Scientist: What stands out on this target is a leucine near its C-terminal end, sitting in a loop where a binder can reach it. The target is the phosphocarrier protein HPr from Spirochaetota, a relay for phosphate in bacterial sugar uptake, and the starting binder is a nanobody.
Target sequence: MKIELTVINKSGLHAKPASLIVETASRFKNTKINIIKNSSTINAKSILGILSLEANQGTSLVFEANGREENEALQALKNLFDLHFGELPGGKP
Starting nanobody sequence: QVQLQESGGGLVQAGGSLRLSCAASGNISSTSGRGWYRQAPGKEREFVAAIYLFDLTDYADSVKGRFTISRDNAKNTVYLQMNSLKPEDTAVYYCASNRYKYWGQGTQVTVSS

Predicted structure:
């Protein structure tokens, strides 16, 4: 099962967003979760893997989940992206 | 019109506690992430705390250990328990959801020394 998520936050997938992704993905022990950027595939449960993507603002990523919890995993990951990992969009109210 | 409603602000002495509520209308899913932000006079709005699916939480360094974010999905409401309040916590507190499409009107928190 696959979903496409775009990095909207200005800082990109630096240490804080990467740790949120790992913490979320690691919750789903019966599901394999990968991140695909272009032709590269990395394990969403690996913080070093996520940081190696060098995913900046505007980057589109494909999250692939295969397992018992695949739907729940993708929804939880989408939830992080929908709030831009807590980063304000740079505008006032 | 209003999709998020903050409440629970007020005046407290330093060291005191307050609990803020962020109630959402039916148009906002109870499974959406919600964040708390604050803005002091003359300053930019800043991140305070967020809650995501499966109760994953995140806090600004300045509030870790003092503030706790939680939610009640049945009431579609997110809470911010604020303990050990300091004068520096004085601000209008805002709740946001859905890629910052929805914001509340804010609730004033004033911490006197």
């Amino acid at each position: 099962m696959k979903i496409e998520l775009t990095v909207i936050n200005k800082s990109g997938l630096h240490a804080k967003p990467a740790s949120l992704i790992v913490e979320t993905a690691s919750r789903f022990k019966n599901t394999k979760i990968n991140i695909i950027k272009n032709s590269s595939t990395i394990n969403a449960k690996s913080i070093l893997g996520i940081l190696s993507l060098e995913a900046n603002q505007g980057t589109s990523l494909v999250f692939e989940a295969n397992g018992r919890e695949e739907n729940e995993a993708l929804q939880a990951l989408k939830n992080l992206f929908d709030l831009h990992f807590g980063e304000l969009p740079g505008g006032k109210p | 019109q209003v999709q998020l409603q903050e409440s629970g602000g007020g005046l407290v002495q330093a060291g005191g506690s307050l609990r803020l509520s962020c109630a959402a209308s039916g148009n906002i899913s109870s499974t959406s992430g919600r964040g708390w932000y604050r803005q002091a006079p003359g300053k930019e709005r800043e991140f305070v705390a967020a809650i995501y699916l499966f109760d994953l939480t995140d806090y600004a360094d300045s509030v870790k250990g003092r503030f706790t974010i939680s939610r009640d999905n049945a009431k579609n409401t997110v809470y911010l328990q604020m303990n050990s309040l300091k004068p520096e916590d004085t601000a209008v507190y805002y709740c946001a959801s859905n890629r910052y499409k929805y914001w509340g009107q804010g609730t004033q928190v004033t911490v006197s020394s």
Numbering runs sequentially along each chain. That leucine is Leu88; what surrounds it?

Colleague: On the nanobody side, framework residues Tyr37, Arg45 and Trp103 and the CDR3 residue Tyr100 all touch target Leu88. Next to it, CDR2 lies along target helices: Tyr52 and Leu53 near Asn79, Phe54 by Arg27 and Phe28, Leu56 on Leu20 and Glu23, and Asp58 paired with Lys16. Nothing here has been made or tested in a laboratory: structures and binding effects alike are computed predictions.

Scientist: Then the starting design is our first template. What does p.Phe54Leu/p.Tyr100Val do, with one mutation in CDR2 and one in CDR3?

Colleague: This mutant is predicted to bind much more weakly, so the template stands. In the template, Phe54 lies against target Arg27, Phe28 and Ala76, while Tyr100 covers Leu83, His84, Glu87, Leu88 and Pro89 and hydrogen-bonds to the loop backbone. The mutant has no reliable modelled placement, so its new contacts can't be read. Both mutations replace an aromatic ring with a smaller side chain, which probably covers less surface, but the pair doesn't show which one matters more.

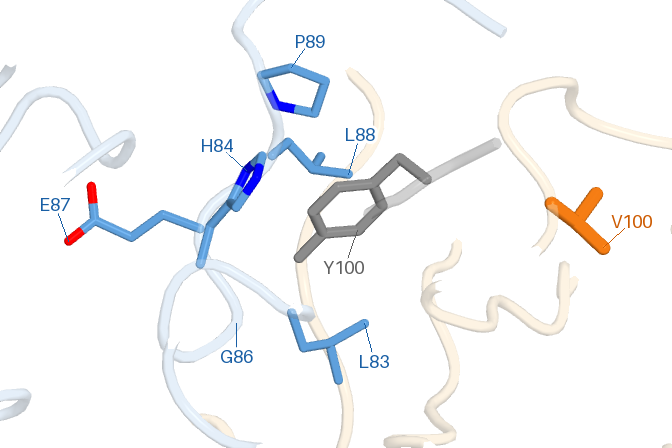
Close-up of p.Tyr100Val laid onto the earlier design's pose, with the old side chain gray, the new one orange, and target residues Leu83, His84, Gly86, Glu87, Leu88 and Pro89 blue. Only one of the repeated predictions is pictured each time, with dashes for its possible hydrogen bonds; some don't hold up in repeat predictions, and the text doesn't count them.

Scientist: What about p.Leu53His, a single mutation in CDR2?

Colleague: It is predicted to bind far worse, and the template is unchanged. Leu53 touches target Gln75, Ala76 and Asn79, and its backbone hydrogen-bonds to Asn79. His53 keeps only the Ala76 packing and adds a hydrogen bond to Glu72. Nearby, Tyr37 loses its bond to the Gly86 backbone, Arg45 its contact with Leu88, and Phe54 its contact with Ala76. The likely reason is that a polar ring replaces leucine's nonpolar packing, and one new hydrogen bond doesn't make up for it.

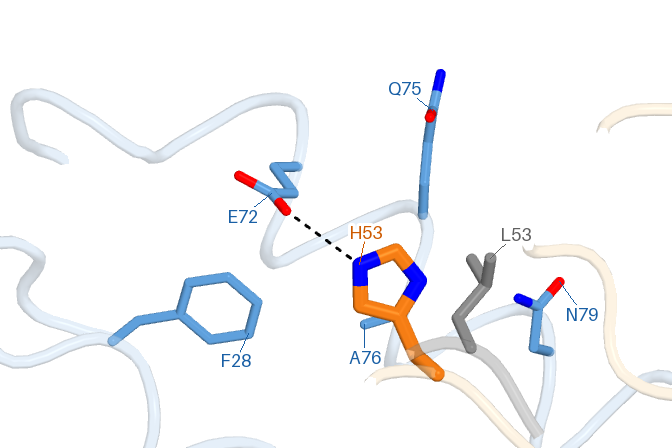
Close-up of p.Leu53His with target residues Phe28, Glu72, Gln75, Ala76 and Asn79.

Scientist: In CDR1, Gly33 has no side chain to offer. How does p.Gly33Ala fare?

Colleague: This mutant is predicted to bind more tightly, and it becomes the template. Gly33 only grazes target Asn79 and Leu83, whereas Ala33 rests properly against both. Arg99 also no longer sits close to the like-charged Lys78 of the target. A small nonpolar methyl group probably fills a little space beside Leu83.

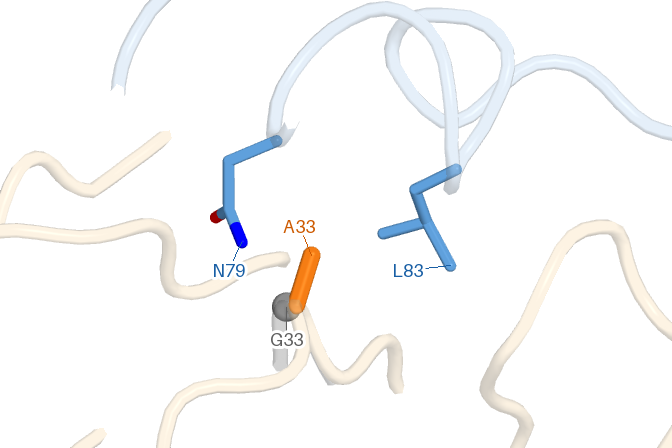
Close-up of p.Gly33Ala with target residues Asn79 and Leu83.

Scientist: Does a much larger side chain work there, as in p.Ala33Tyr?

Colleague: No, it is predicted to bind much more weakly, and Ala33 stays. Ala33 sits directly against target Asn79 and Leu83. With Tyr33 the model finds no dependable placement, so there are no new contacts to compare. Size is the natural suspect, since a bulky ring probably doesn't fit where a methyl group does.

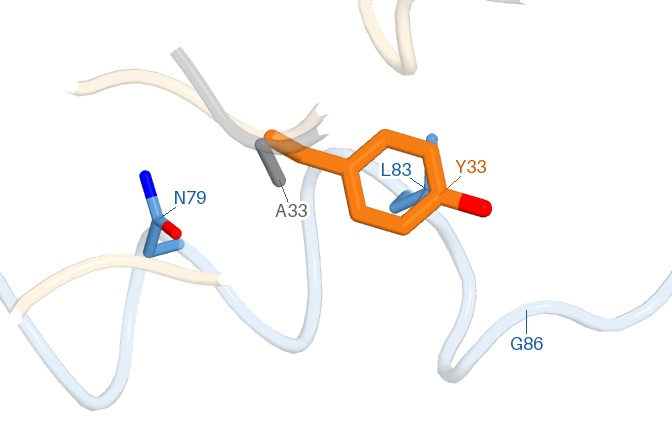
Close-up of p.Ala33Tyr laid onto the earlier design's pose, with target residues Asn79, Leu83 and Gly86.

Scientist: Next is p.Tyr52Gln/p.Tyr100Ser, which takes a tyrosine from CDR2 and another from CDR3.

Colleague: The prediction is far worse binding, so neither mutation is kept. Tyr52 touches target Asn79, Leu80 and Leu83 and hydrogen-bonds to the Gly86 backbone. Tyr100 covers the stretch from Leu83 to Pro89. The mutant's pose is too uncertain to show what replaces those contacts. Losing two aromatic rings from a largely nonpolar surface is a plausible cause, though their shares can't be separated.

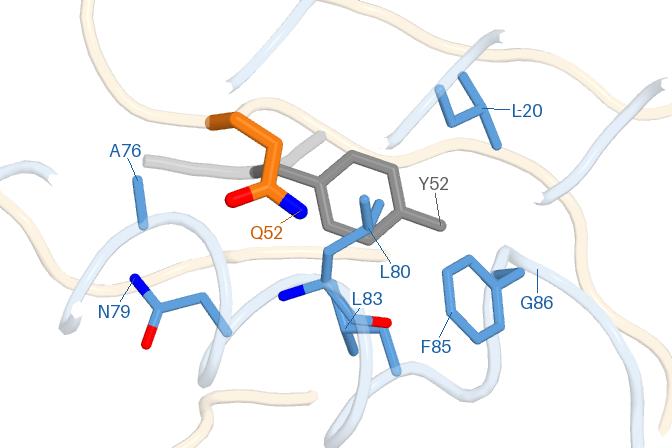
Close-up of p.Tyr52Gln with target residues Leu20, Ala76, Asn79, Leu80, Leu83, Phe85 and Gly86.

Scientist: And p.Leu56Phe, which puts a larger nonpolar side chain in CDR2?

Colleague: It is predicted to bind worse, so Leu56 remains. Leu56 contacts target Leu20 and Glu23; Phe56 keeps both and adds Arg27 and Leu80. Meanwhile, neighbouring Phe54 loses its side-chain packing on Arg27 but gains a backbone hydrogen bond to it. The bigger ring may crowd its neighbour, so more contacts at one position don't guarantee a better interface.

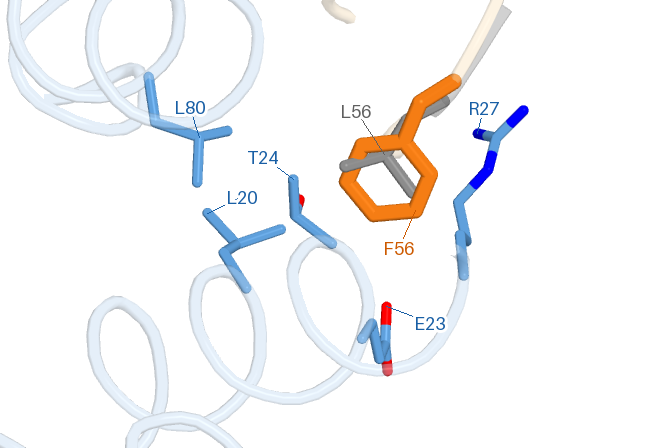
Close-up of p.Leu56Phe with target residues Leu20, Glu23, Thr24, Arg27 and Leu80.

Scientist: Asp58, at the end of CDR2, faces a lysine. What follows from p.Asp58Met?

Colleague: Weaker binding is predicted, and the template keeps Asp58. The aspartate forms a salt bridge with target Lys16 and also touches Leu20. Met58 still lies against Lys16 and reaches Phe85, but it has no charge to pair with the lysine, which is the likeliest reason for the loss. Elsewhere, Phe54 trades Ala76 for Thr24, Tyr37 loses its hydrogen bond to the Gly86 backbone, and Tyr100 loses Glu87.

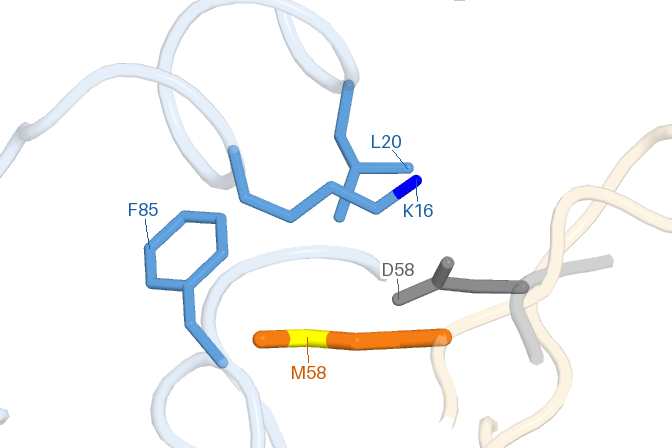
Close-up of p.Asp58Met with target residues Lys16, Leu20 and Phe85.

Scientist: What if two CDR2 aromatics become basic, as in p.Tyr52Arg/p.Phe54Lys?

Colleague: That mutant is predicted to bind much more weakly and is not carried forward. The template's Tyr52 rests on target Asn79, Leu80 and Leu83, and Phe54 on Arg27, Phe28 and Ala76. No trustworthy pose emerges for the replacements. Charged chains are probably a poor exchange for rings on these mostly nonpolar contacts, but the two mutations are not tested apart here.

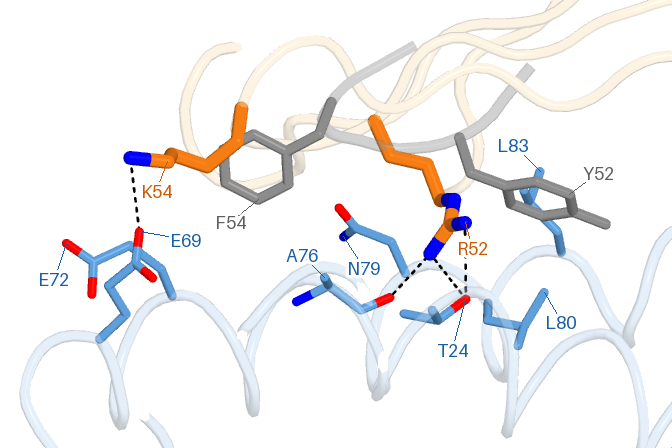
Close-up of p.Tyr52Arg/p.Phe54Lys with target residues Thr24, Glu69, Glu72, Ala76, Asn79, Leu80 and Leu83.

Scientist: Back in CDR1, Gly35 lies close to Ala33. Is p.Gly35Tyr tolerated?

Colleague: The computed answer is far worse binding, and Gly35 is retained. The glycine makes only marginal contact with target Leu83, so little is lost directly. The mutant has no well-defined pose, and the contacts can't explain the drop. Going from no side chain to a large ring suggests a problem of space.

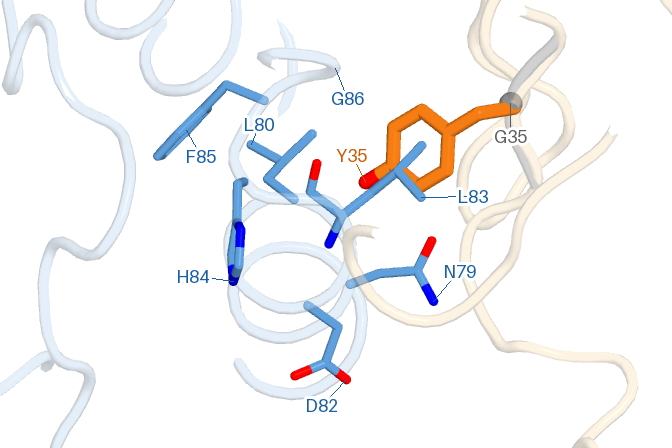
Close-up of p.Gly35Tyr laid onto the earlier design's pose, with target residues Asn79, Leu80, Asp82, Leu83, His84, Phe85 and Gly86.

Scientist: Asparagine is close to aspartate in size but neutral. What does p.Asp58Asn do?

Colleague: It is predicted to bind worse, so Asp58 stays. Asn58 still touches target Lys16, and its side chain hydrogen-bonds to the Phe85 backbone, but the salt bridge is gone. Tyr52 gains Phe85 and Leu56 gains Thr24, while Phe54 loses Ala76 and Tyr100 loses Glu87. With size nearly constant, the missing negative charge is the likely reason.

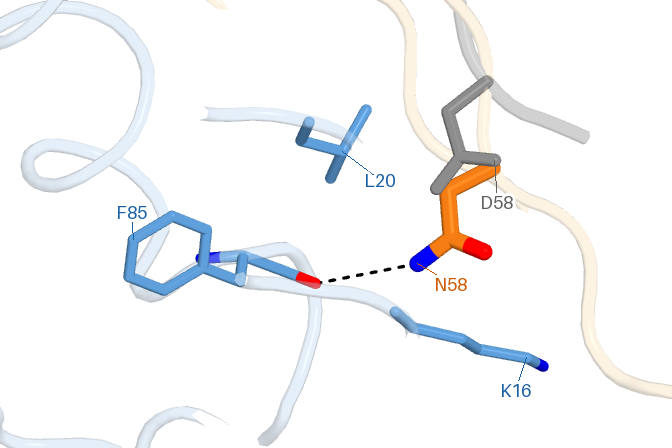
Close-up of p.Asp58Asn with target residues Lys16, Leu20 and Phe85.

Scientist: How about p.Leu53Ile/p.Ser97Asp, in CDR2 and CDR3?

Colleague: Much weaker binding is predicted, and the template is unchanged. Leu53 packs on target Gln75, Ala76 and Asn79 and makes its backbone bond to Asn79; Ser97 just skims Leu83. The mutant's placement is unclear, so the contacts give no reason. Isoleucine is a different shape from leucine and aspartate brings a new charge, and either or both could be responsible.

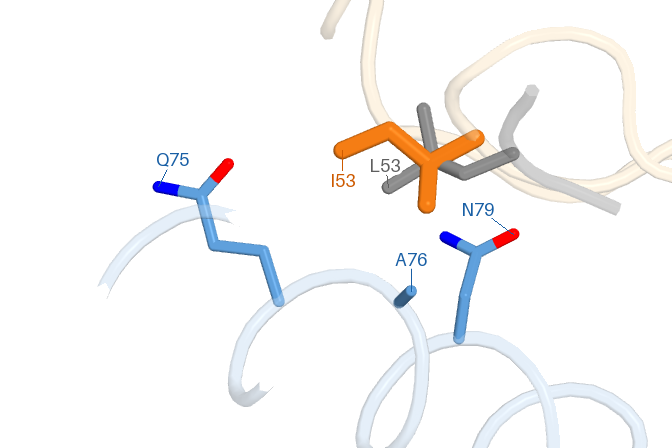
Close-up of p.Leu53Ile with target residues Gln75, Ala76 and Asn79.

Scientist: Does p.Tyr52Thr tell us about position 52 by itself?

Colleague: It does: this single mutation is predicted to make binding far worse, so Tyr52 is kept. The tyrosine packs on target Asn79, Leu80 and Leu83 and hydrogen-bonds to the Gly86 backbone. Thr52 yields no firm pose. It is probably too small to cover the leucines as the ring does.

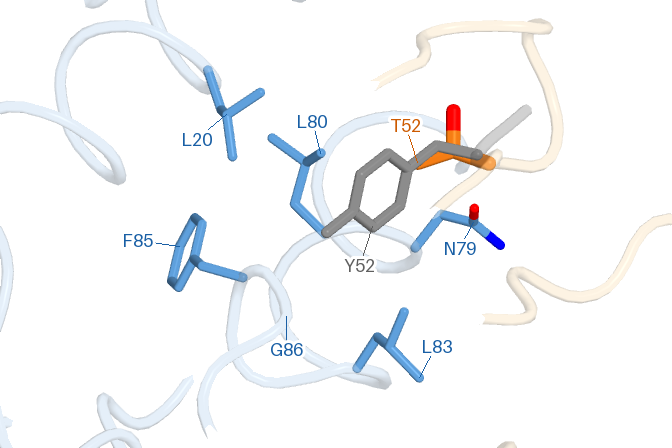
Close-up of p.Tyr52Thr laid onto the earlier design's pose, with target residues Leu20, Asn79, Leu80, Leu83, Phe85 and Gly86.

Scientist: Then consider p.Phe54Tyr/p.Arg99Ser, a ring for a ring in CDR2 and a lost charge in CDR3.

Colleague: The pair is predicted to bind better, and both mutations enter the template. Tyr54 touches the same target residues as Phe54: Arg27, Phe28 and Ala76. Arg99 gives up a salt bridge with target Asp82; Ser99 keeps the backbone-to-backbone bond there and adds a hydrogen bond to His84. Ala33 gains a backbone hydrogen bond to Asp82. The contacts don't fully explain why losing a salt bridge goes with a gain, and neither mutation can claim the credit.

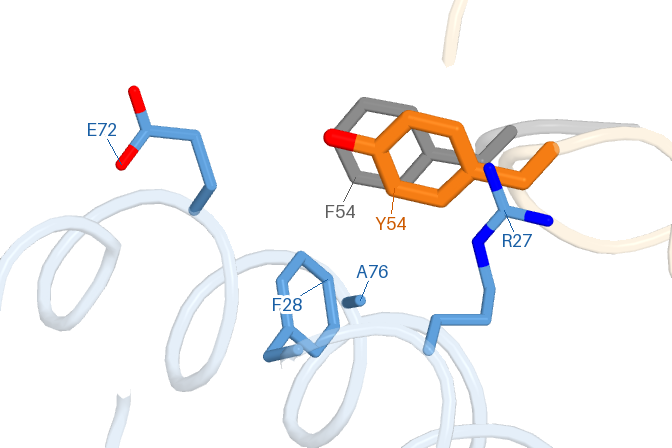
Close-up of p.Phe54Tyr with target residues Arg27, Phe28, Glu72 and Ala76.

Scientist: Glutamate keeps the charge of Asp58 on a longer side chain. What of p.Asp58Glu?

Colleague: It is predicted to bind far worse, and the aspartate remains. Asp58 holds target Lys16 through packing and a salt bridge. Glu58 gives no settled pose, so whether it could form that bridge is unknown. Since the charge is the same, the extra length is the likely trouble.

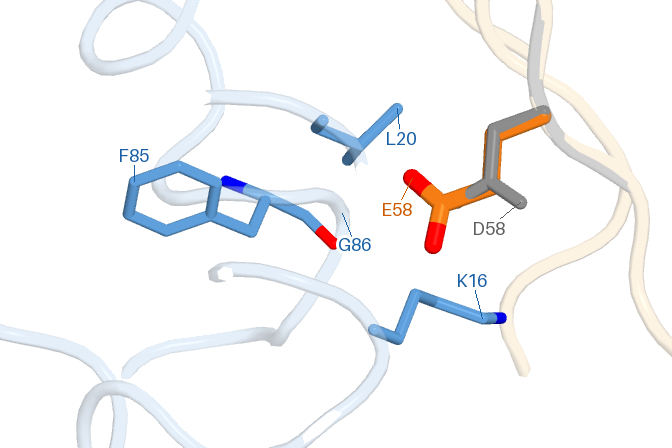
Close-up of p.Asp58Glu laid onto the earlier design's pose, with target residues Lys16, Leu20, Phe85 and Gly86.

Scientist: p.Tyr100Phe removes only a hydroxyl group from CDR3. Does that matter?

Colleague: Yes, this mutant is predicted to bind more tightly and becomes the template. Tyr100 hydrogen-bonds to the backbone of target Leu83 and Glu87, and Phe100 can't. It does keep all the packing, on Leu83, His84, Glu87, Leu88 and Pro89. Ala33 exchanges its Asp82 contacts for Asn79, Tyr37 now packs on Gly86, and Tyr52 reaches Leu20. A fully nonpolar ring may simply suit this patch better.

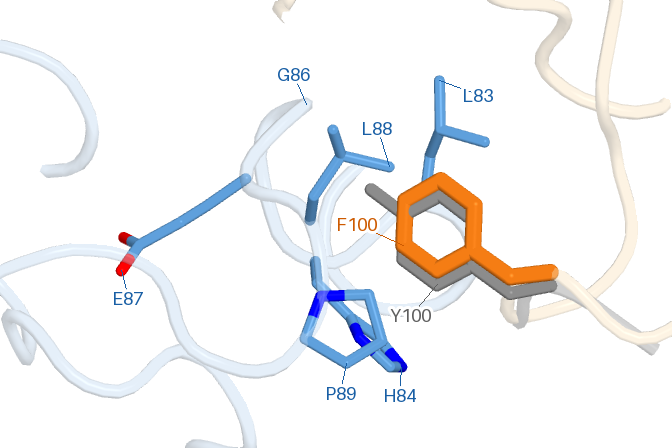
Close-up of p.Tyr100Phe with target residues Leu83, His84, Gly86, Glu87, Leu88 and Pro89.

Scientist: And the CDR1 mutation p.Thr31Ser?

Colleague: It is predicted to bind about equally well, so the template keeps Thr31. Either residue makes the same backbone hydrogen bond to target Asn79. The side chain has no listed contact, which probably explains why trimming it changes so little.

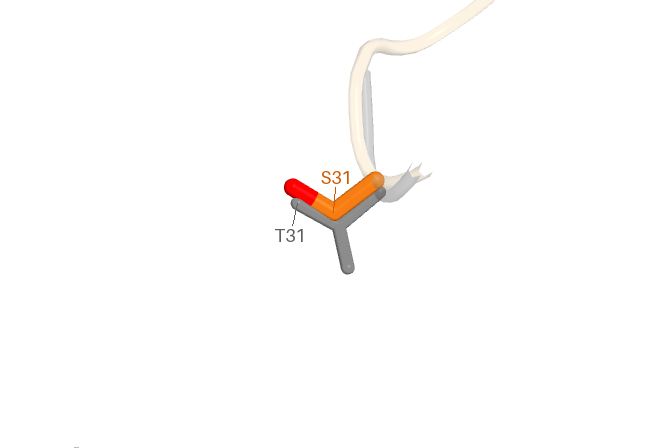
Close-up of p.Thr31Ser, where no target residue is close enough to be drawn.

Scientist: What does p.Leu56Gly show, with the side chain removed altogether?

Colleague: Weaker binding is predicted, and Leu56 stays. Its contacts with target Leu20 and Glu23 vanish, and Gly56 makes no lasting ones. Around it, Tyr52 swaps Leu20 for Asn79, Tyr54 swaps Arg27 for Glu72, and Asp58 shifts its packing from Lys16 to Leu20. The lost nonpolar side chain is the plausible cause.

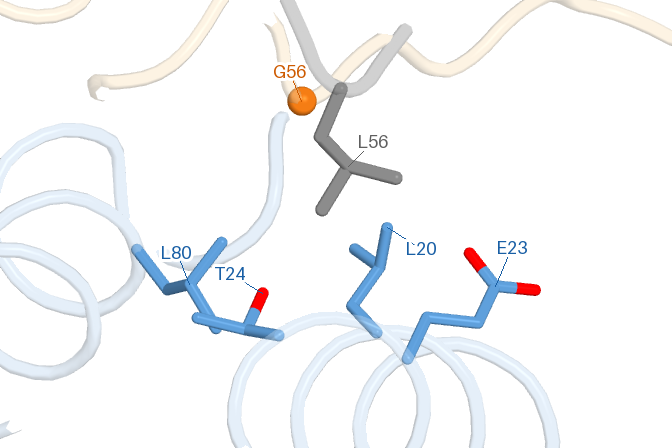
Close-up of p.Leu56Gly with target residues Leu20, Glu23, Thr24 and Leu80.

Scientist: Now two neighbours in CDR3 together: p.Ser99Ile/p.Phe100Tyr.

Colleague: The double mutant is predicted to bind worse, so neither change is adopted. Ser99 hydrogen-bonds to target Asp82 and His84, and Phe100 covers Leu83 through Pro89. In the mutant, neither position holds a stable contact. Ile99 can't replace the serine's side-chain hydrogen bonds, which may contribute, but the pair leaves the blame unassigned.

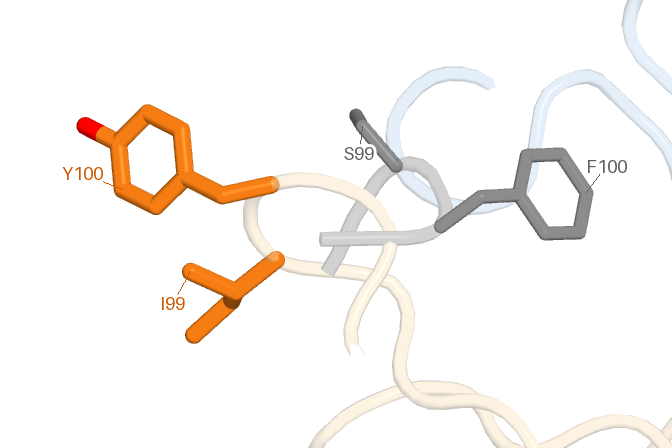
Close-up of p.Ser99Ile/p.Phe100Tyr with the old binder laid onto the new pose, where no target residue is close enough to be drawn.

Scientist: Can a nonpolar side chain without a ring serve at position 100, as in p.Phe100Leu?

Colleague: It is predicted to bind more weakly, and Phe100 is retained. Leu100 still touches target His84 and Leu88 but loses Leu83, Glu87 and Pro89. Tyr37 loses both its packing and its hydrogen bond at Gly86, and Ala33 loses Asn79. Asp58 gains Leu20, and Asn98 and Ser99 gain backbone hydrogen bonds to Asp82. Leucine probably covers less of the patch than an aromatic ring.

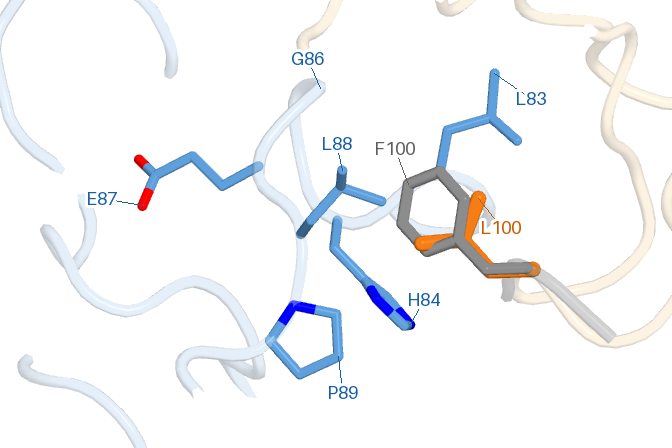
Close-up of p.Phe100Leu with target residues Leu83, His84, Gly86, Glu87, Leu88 and Pro89.

Scientist: So which design is best overall?

Colleague: The current template, which carries p.Gly33Ala, p.Phe54Tyr, p.Arg99Ser and p.Tyr100Phe. It is predicted to bind much more tightly than the starting nanobody.
Final nanobody sequence: QVQLQESGGGLVQAGGSLRLSCAASGNISSTSARGWYRQAPGKEREFVAAIYLYDLTDYADSVKGRFTISRDNAKNTVYLQMNSLKPEDTAVYYCASNSFKYWGQGTQVTVSS

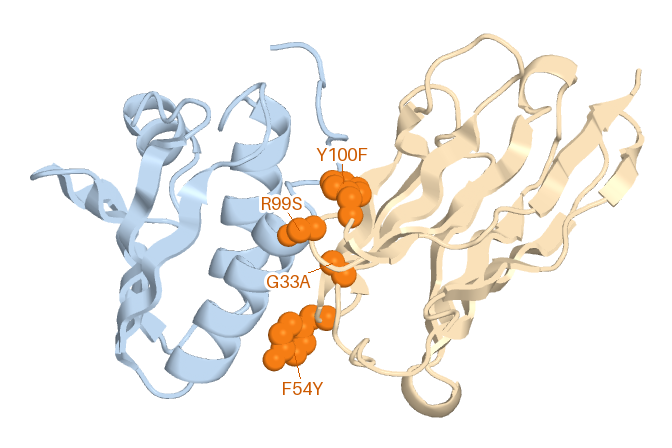
The whole final complex, with the target pale blue, the binder pale orange, and the side chains that differ from the start shown as orange spheres.

Scientist: What does this target want from a binder?

Colleague: The predictions favor an aromatic ring at 100 over target Leu83, His84, Leu88 and Pro89, with phenylalanine ahead of tyrosine and leucine falling short. They favor tyrosine at 52, against Leu80, Leu83 and the Gly86 backbone. Leucine suits 53, beside Ala76 and Asn79: histidine is far worse, while isoleucine was judged only alongside another mutation. Leucine also suits 56, near Leu20, where both a larger ring and no side chain do worse.

At 58, aspartate is favored opposite Lys16; neutral replacements lose the salt bridge, and the longer glutamate does worse still. Position 33 wants something small, with alanine ahead of glycine and tyrosine far behind, and a large ring at 35 is also best avoided. An aromatic at 54 and serine at 99 look promising, but those changes came together, so their separate value is open. Position 31 tolerates serine as well as threonine.